Client: The target is a DUF3368 domain-containing protein from Bacteroidota.

Target sequence: MHKIIISDTSCLIALQNIGLLNLLKDLYQEILITQEVKNEFGVDLPDWIIVVEVKNKEKQAEIEEKLDKGEASSMALAIEIEDSTLIIDENKGRRIAKSLNIKIIGTIGVLLLANKHGFHKDVMGTILRLVNKGFRLSDRLIEMLIEKYK

Starting minibinder: NPDDELREEIREEVVDVGRELAEAKGKEPDPEILEALAEYVDDVEDIREFARDFRKGVELFLDSGLVSDFWEYAIFNFPNNILILFYMLLFV

This is the structural model for those sequences.
Amino acid sequence: MHKIIISDTSCLIALQNIGLLNLLKDLYQEILITQEVKNEFGVDLPDWIIVVEVKNKEKQAEIEEKLDKGEASSMALAIEIEDSTLIIDENKGRRIAKSLNIKIIGTIGVLLLANKHGFHKDVMGTILRLVNKGFRLSDRLIEMLIEKYK
Amino acid sequence: NPDDELREEIREEVVDVGRELAEAKGKEPDPEILEALAEYVDDVEDIREFARDFRKGVELFLDSGLVSDFWEYAIFNFPNNILILFYMLLFV
Repeated sequence: MHKIIISDTSCLIALQNIGLLNLLKDLYQEILITQEVKNEFGVDLPDWIIVVEVKNKEKQAEIEEKLDKGEASSMALAIEIEDSTLIIDENKGRRIAKSLNIKIIGTIGVLLLANKHGFHKDVMGTILRLVNKGFRLSDRLIEMLIEKYK
Repeated sequence: NPDDELREEIREEVVDVGRELAEAKGKEPDPEILEALAEYVDDVEDIREFARDFRKGVELFLDSGLVSDFWEYAIFNFPNNILILFYMLLFV
């Protein structure tokens, strides 16, 4: 019933950098991260972000052959927790997670869910603020969206 | 080169979908916005993966009875760049 959410580092950094980390609390109440993700995030955690240790270190090491430590540990944790969902943005990581039957969502998906549930209204403005964090929009498209929604 | 051809195909498909969506809402499509969306395709790094996901998204949207049914699948199955594209297309 209650959905268990595990996050990779990229979503945490992106939302923190634009002051919207609390969207995750509003939407999910608590989220789980690995020690590796905590180390990569590098900032004090709010009390609703829970650090959980991966038990199957062998599986984690297998995934690390293809992915960085944050992604691999997050994926290993997701495998251990039935019916969990993993927040992950990077395409290679998403392909591997899907091949392992891990339910996934991206940072934009989180934003769209937050909007759907009434926790966030300015989806387009938030997308524009994220552009410096790996979400590239053309300058022309940005200008047109700003004009249309000013 | 086949990736250049695919990119041009997807570019045209994005414009066509945007036009169809505007017409379904009883609106004239804004050609400048449609062209800006097509230029977004030009910046895509992996056009083969993008094309596969975009075409699957179009198929799903056409098969969905409600826009909400489309988003229930899309949010959990498509990468950020596809979600951004469809979000913008629905505002055409």

Consultant: The structures and binding outcomes here are computed, not measured, and reflect how a model scores the interface.

Client: The first trial combines F76Y and L83H. Binder Phe76 rests on target Ile105 and Leu113, and binder Leu83 on target Ile108 and Leu112. What happens?

Consultant: Predicted affinity is far lower, with no reliable pose, so the start remains the working design. Both mutations bring polar groups to a greasy surface, which may be costly.

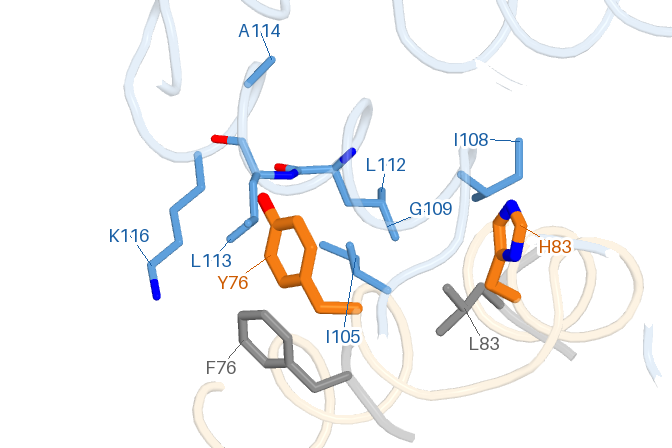
F76Y and L83H overlaid on the earlier pose near target Ile105, Ile108 and Leu112, with old side chains gray, new ones orange and target residues blue. Each close-up shows one of several predicted models, with close polar atoms joined by dashes; the text counts only contacts that most of the models share.

Client: What about N80W with F91V? Binder Asn80 hydrogen-bonds to target Asp89 and the backbone of Thr107 and Ile108, while binder Phe91 contacts target Lys148 and Tyr149.

Consultant: The calculation strongly disfavors the pair and finds no convincing placement. Tryptophan probably cannot reproduce asparagine's compact hydrogen bonding, though F91V may contribute.

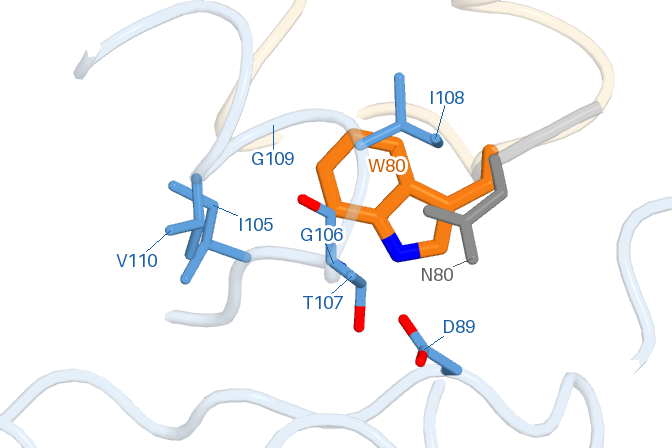
N80W overlaid on the earlier pose, beside target Asp89, Thr107 and Ile108.

Client: And E49D with Y87F? Binder Glu49 hydrogen-bonds to target Asn91 and pairs with Arg95; binder Tyr87 lies against target Leu112, Val123 and Met124.

Consultant: They are predicted to be very damaging, leaving the pose uncertain. The shorter acid or the missing hydroxyl could be responsible.

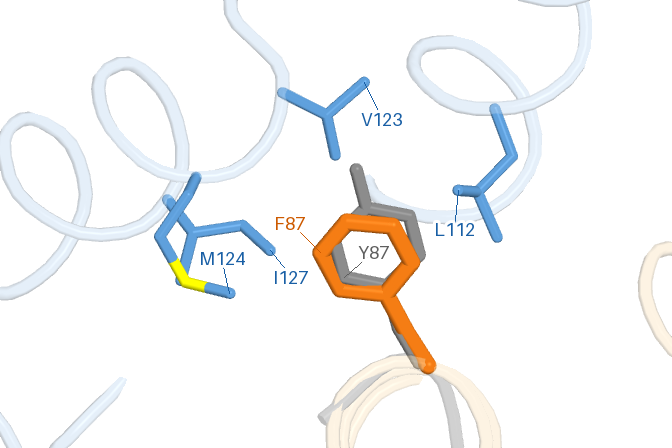
Y87F overlaid on the earlier pose, near target Leu112, Val123 and Met124.

Client: Next come F78V and N80L. Binder Phe78 bonds through its backbone to target Arg94, and binder Asn80 to target Asp89 and nearby backbone.

Consultant: This variant is far inferior by the score and has no dependable pose. Leucine is close to asparagine in size, but its side chain cannot hydrogen-bond, which may be the problem.

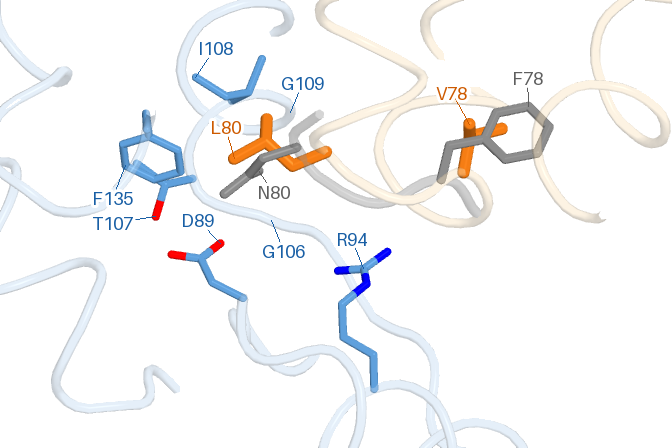
N80L and F78V overlaid on the earlier pose, with target Asp89, Arg94 and Ile108.

Client: How do P31E, F76Y and V92A fare? Binder Pro31 has no lasting contact, Phe76 meets target Ile105 and Leu113, and binder Val92 grazes target Lys148.

Consultant: The modelled interface improves, and all three enter the working design. Binder Tyr76 stays on target Ile105, binder Ala92 makes a backbone hydrogen bond to target Lys148, and binder Glu31 finds no steady partner. The credit cannot be divided, but L83H now looks the likelier culprit in the first trial.

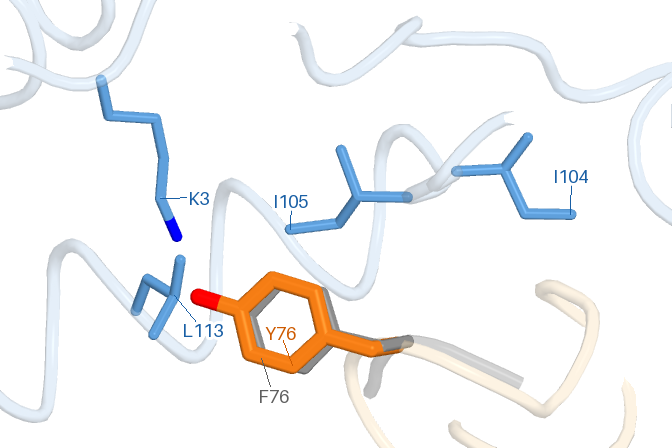
F76Y near target Ile105 and Leu113.

Client: Then Y40F, Y76F and L83N? In the binder, Tyr40 touches target Phe135 and Arg136, Tyr76 touches target Ile105, and Leu83 covers target Ile108 and Leu112.

Consultant: Predicted affinity is much lower, and no clear pose emerges. I suspect the polar asparagine against hydrophobic partners, although Y40F is not excluded.

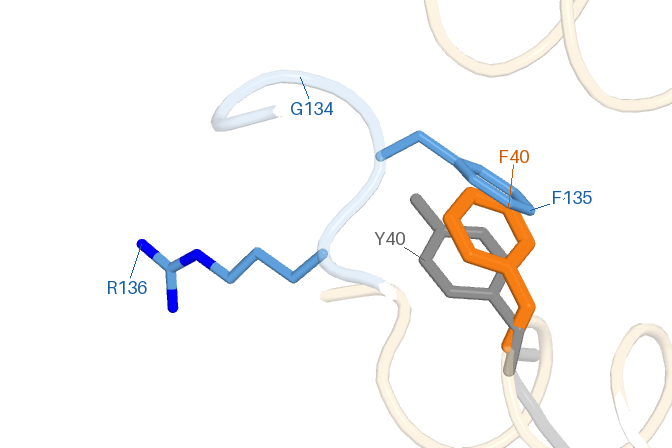
Y40F overlaid on the earlier pose, beside target Phe135 and Arg136.

Client: What of E32D, Y76R and F91W? Binder Glu32, Tyr76 and Phe91 contact target Met144, Ile105 and Tyr149 respectively, the last by a backbone hydrogen bond.

Consultant: The set is heavily disfavored by the calculation. Without a trustworthy pose, charge beside target Ile105 and tryptophan's bulk are only possible causes.

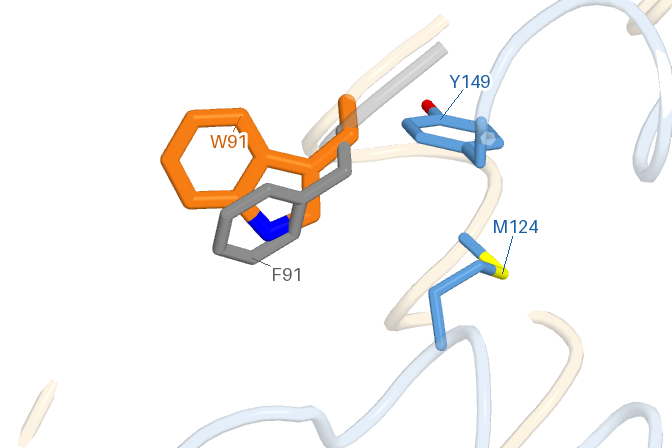
F91W overlaid on the earlier pose, near target Met124 and Tyr149.

Client: Consider I33V, F78E and M88W. Binder Ile33 meets target Met144, binder Phe78 bonds to target Arg94, and binder Met88 sits against target Met124, Leu137 and Leu145.

Consultant: The modelled interface deteriorates sharply, and the binder docks differently. Its Val33 keeps target Met144, its Glu78 has no stable partner, and its Trp88 lies on target Leu112, Val123 and Met124. Perhaps the rigid ring cannot fit where flexible methionine does.

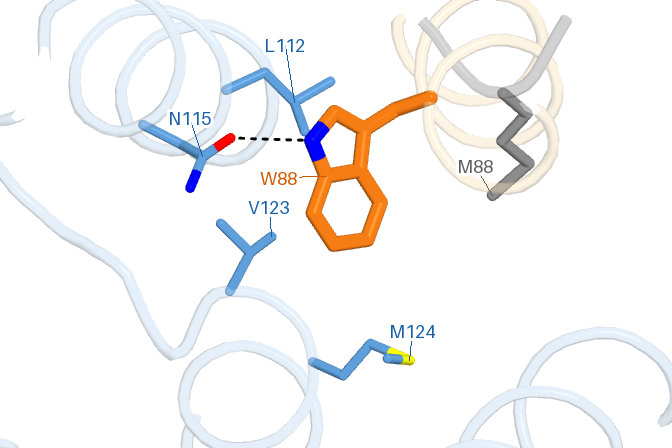
M88W with the old binder overlaid on the new pose, near target Leu112, Val123 and Met124.

Client: D30N and P79G both alter loops. Binder Asp30 forms a salt bridge with target Lys148, and binder Pro79 brushes target Asn91 and Arg94.

Consultant: The result is inferior by the score. That bridge disappears, the pose shifts, and binder Asn80 loses its bond to target Thr107. Lost charge or glycine's flexibility could explain it.

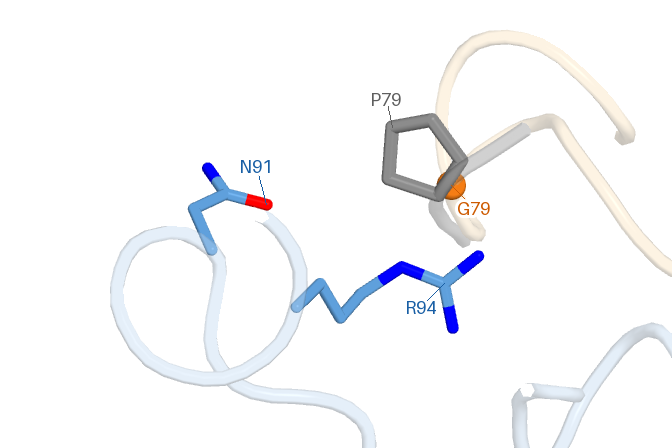
P79G beside target Asn91 and Arg94.

Client: And I75Q with I84A? Binder Ile75 contacts target Ile105, Gly109 and Leu112; binder Ile84 contacts target Ile108, Ile127 and Phe135.

Consultant: The pair is predicted to be tolerated, scoring about the same, and is not kept. Binder Gln75 only skims its patch, while Ala84 meets target Leu141. A new salt bridge from binder Glu32 to target Lys148 may offset lost packing.

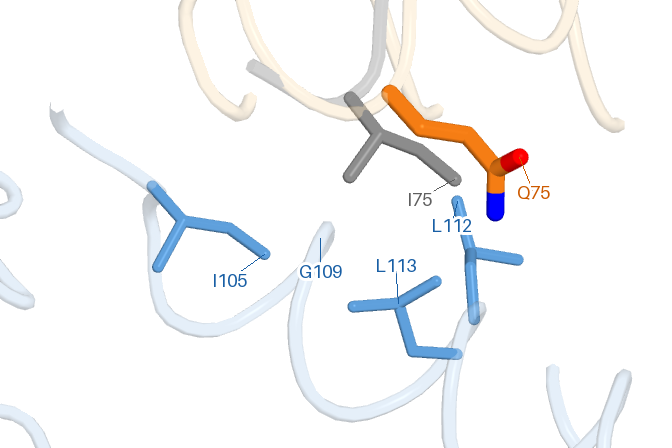
I75Q near target Ile105, Gly109 and Leu112.

Client: How about L37F, D43P and A92V? Binder Leu37 lightly touches target Phe135 and Leu141, binder Asp43 grazes target Arg136, and binder Ala92 bonds to target Lys148.

Consultant: Predicted affinity hardly changes, so the working design stands. In a shifted pose, binder Val92 reaches target Met124, while binder Phe37 and Pro43 lack steady contacts. Those two positions may contribute little.

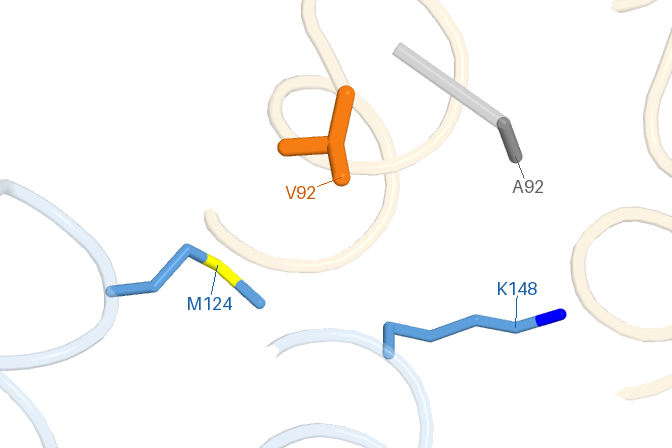
A92V with the old binder overlaid on the new pose, near target Met124 and Lys148.

Client: What do I33V and Y76H do? Binder Ile33 leans on target Met144, and binder Tyr76 on target Ile105.

Consultant: They are far inferior by the score, with no settled pose. Either could weaken hydrophobic packing, but the contacts do not establish why.

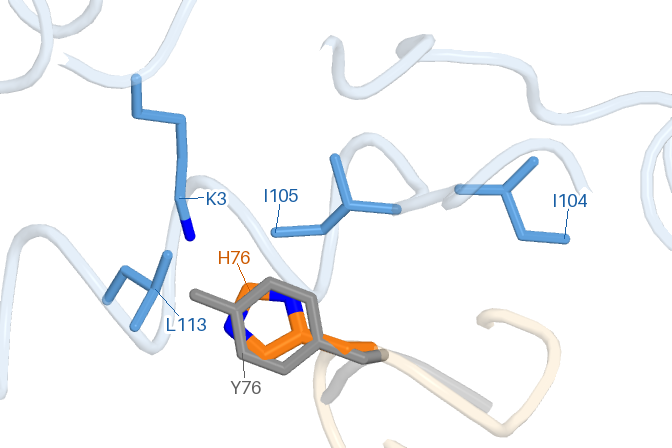
Y76H overlaid on the earlier pose, near target Ile105 and Leu113.

Client: Next are N77P and N81F. Binder Asn77 has a backbone hydrogen bond to target Lys98, and binder Asn81 touches target Phe135.

Consultant: The calculation strongly disfavors them and cannot place the binder reliably. Proline may distort its helix, or phenylalanine may crowd the interface.

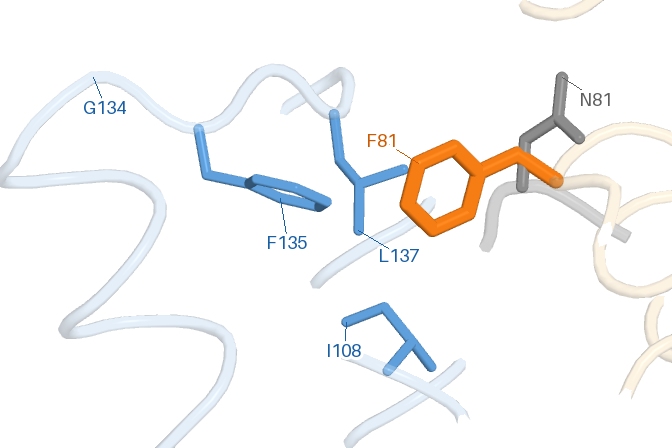
N81F near target Phe135 and Leu137.

Client: And Y76F with F78V, where binder Tyr76 meets target Ile105 and binder Phe78 bonds to target Arg94?

Consultant: The score is about level, and neither is adopted. The pose shifts, binder Phe76 touches target Ile105 and Leu113, and binder Val78 preserves the backbone bond. This points to N80L as the trouble in its earlier pairing with F78V.

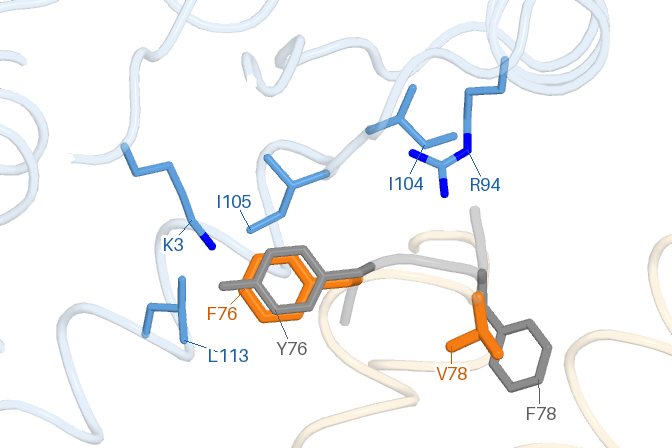
Y76F and F78V with target Arg94, Ile105 and Leu113.

Client: What about Y76F, I84M and A92G? Binder Tyr76 touches target Ile105, binder Ile84 meets target Ile108, Ile127 and Phe135, and binder Ala92 bonds to target Lys148.

Consultant: Predicted affinity is similar, leaving the working design unchanged. Binder Met84 reaches target Ile108, Met124, Ile127 and Leu141, binder Phe76 adds target Leu113, and binder Gly92 loses steady contact. Position 84 seems to accept nonpolar side chains of varied size.

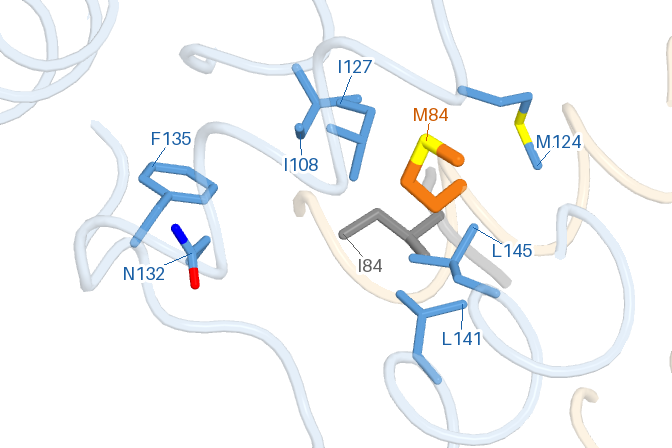
I84M among target Ile108, Met124, Ile127 and Leu141.

Client: Now N80L with L83N? Binder Asn80 bonds to target Asp89 and nearby backbone; binder Leu83 rests on target Ile108 and Leu112.

Consultant: The swap is predicted to be severely damaging and yields no credible pose. It probably mismatches both sites, offering hydrocarbon to polar partners and an amide to greasy ones.

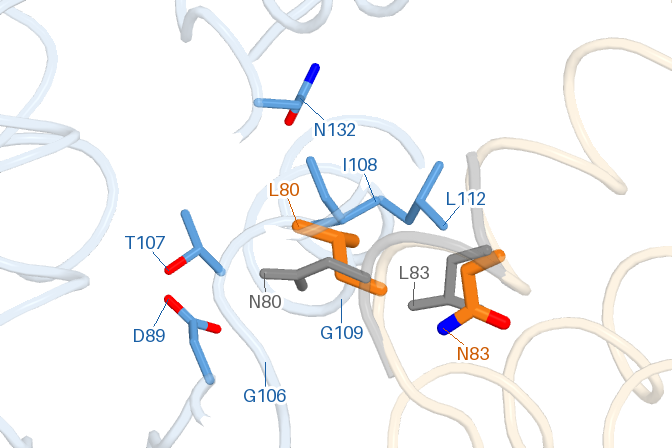
N80L and L83N overlaid on the earlier pose, near target Asp89, Ile108 and Leu112.

Client: How do Y40F and L83Y fare? Binder Tyr40 contacts target Phe135 and Arg136, and binder Leu83 contacts target Ile108 and Leu112.

Consultant: The modelled interface deteriorates greatly, and the pose is unresolved. Tyrosine may be too large or polar at 83, though Y40F again clouds the attribution.

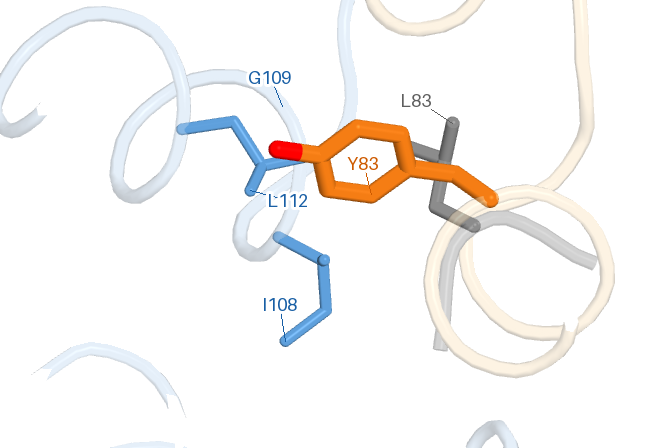
L83Y overlaid on the earlier pose, beside target Ile108, Gly109 and Leu112.

Client: And N81E with A92V? Binder Asn81 touches target Phe135, and binder Ala92 bonds to target Lys148.

Consultant: Predicted affinity is higher, and both join the working design. Binder Glu81 hydrogen-bonds to the side chain and backbone of target Ser138 and lies against target Leu137 and Leu141. Binder Val92 meets target Met124. The carboxylate plausibly suits the serine's hydrogen-bond donors, but neither mutation is tested alone.

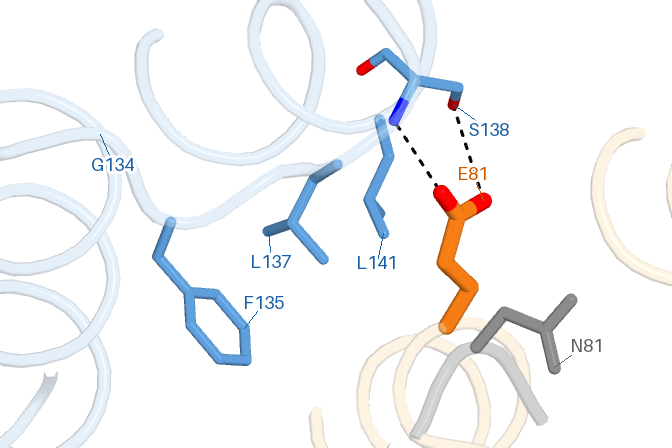
N81E beside target Leu137, Ser138 and Leu141.

Client: Which design is best overall?

Consultant: That one, which is far superior to the start by the score. It carries P31E, F76Y and N81E, with position 92 back at valine.

Final sequence: NPDDELREEIREEVVDVGRELAEAKGKEPDEEILEALAEYVDDVEDIREFARDFRKGVELFLDSGLVSDFWEYAIYNFPNEILILFYMLLFV

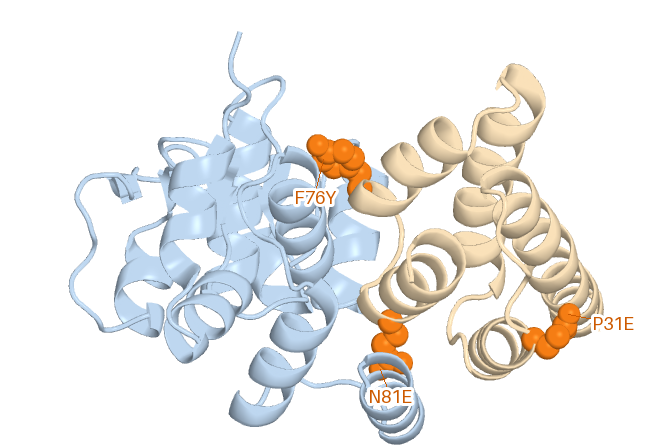
The final complex, with the target pale blue, the binder pale orange and the side chains changed by P31E, F76Y and N81E as orange spheres.

Client: So what does this target want from a binder?

Consultant: The predictions favor a hydrophobic helix face with well-placed polar groups. Binder Leu83, Ile84, Tyr87 and Met88 cover the target surface formed by Ile108, Leu112, Met124 and Leu145. A small amide at binder position 80 suits target Asp89 and nearby backbone, and glutamate at 81 suits target Ser138. Around these, the predictions favor phenylalanine or tyrosine at binder position 76 against target Ile105, and acidic residues near target Lys148.

Binder positions 75, 84 and 92 appear more forgiving, and 78 accepts valine. The calculation argues against hydrophobic replacements at 80, polar or aromatic ones at 83, tryptophan at 88, and backbone changes such as proline at 77 or glycine at 79. Each warning is an inference, since these mutations all come with others.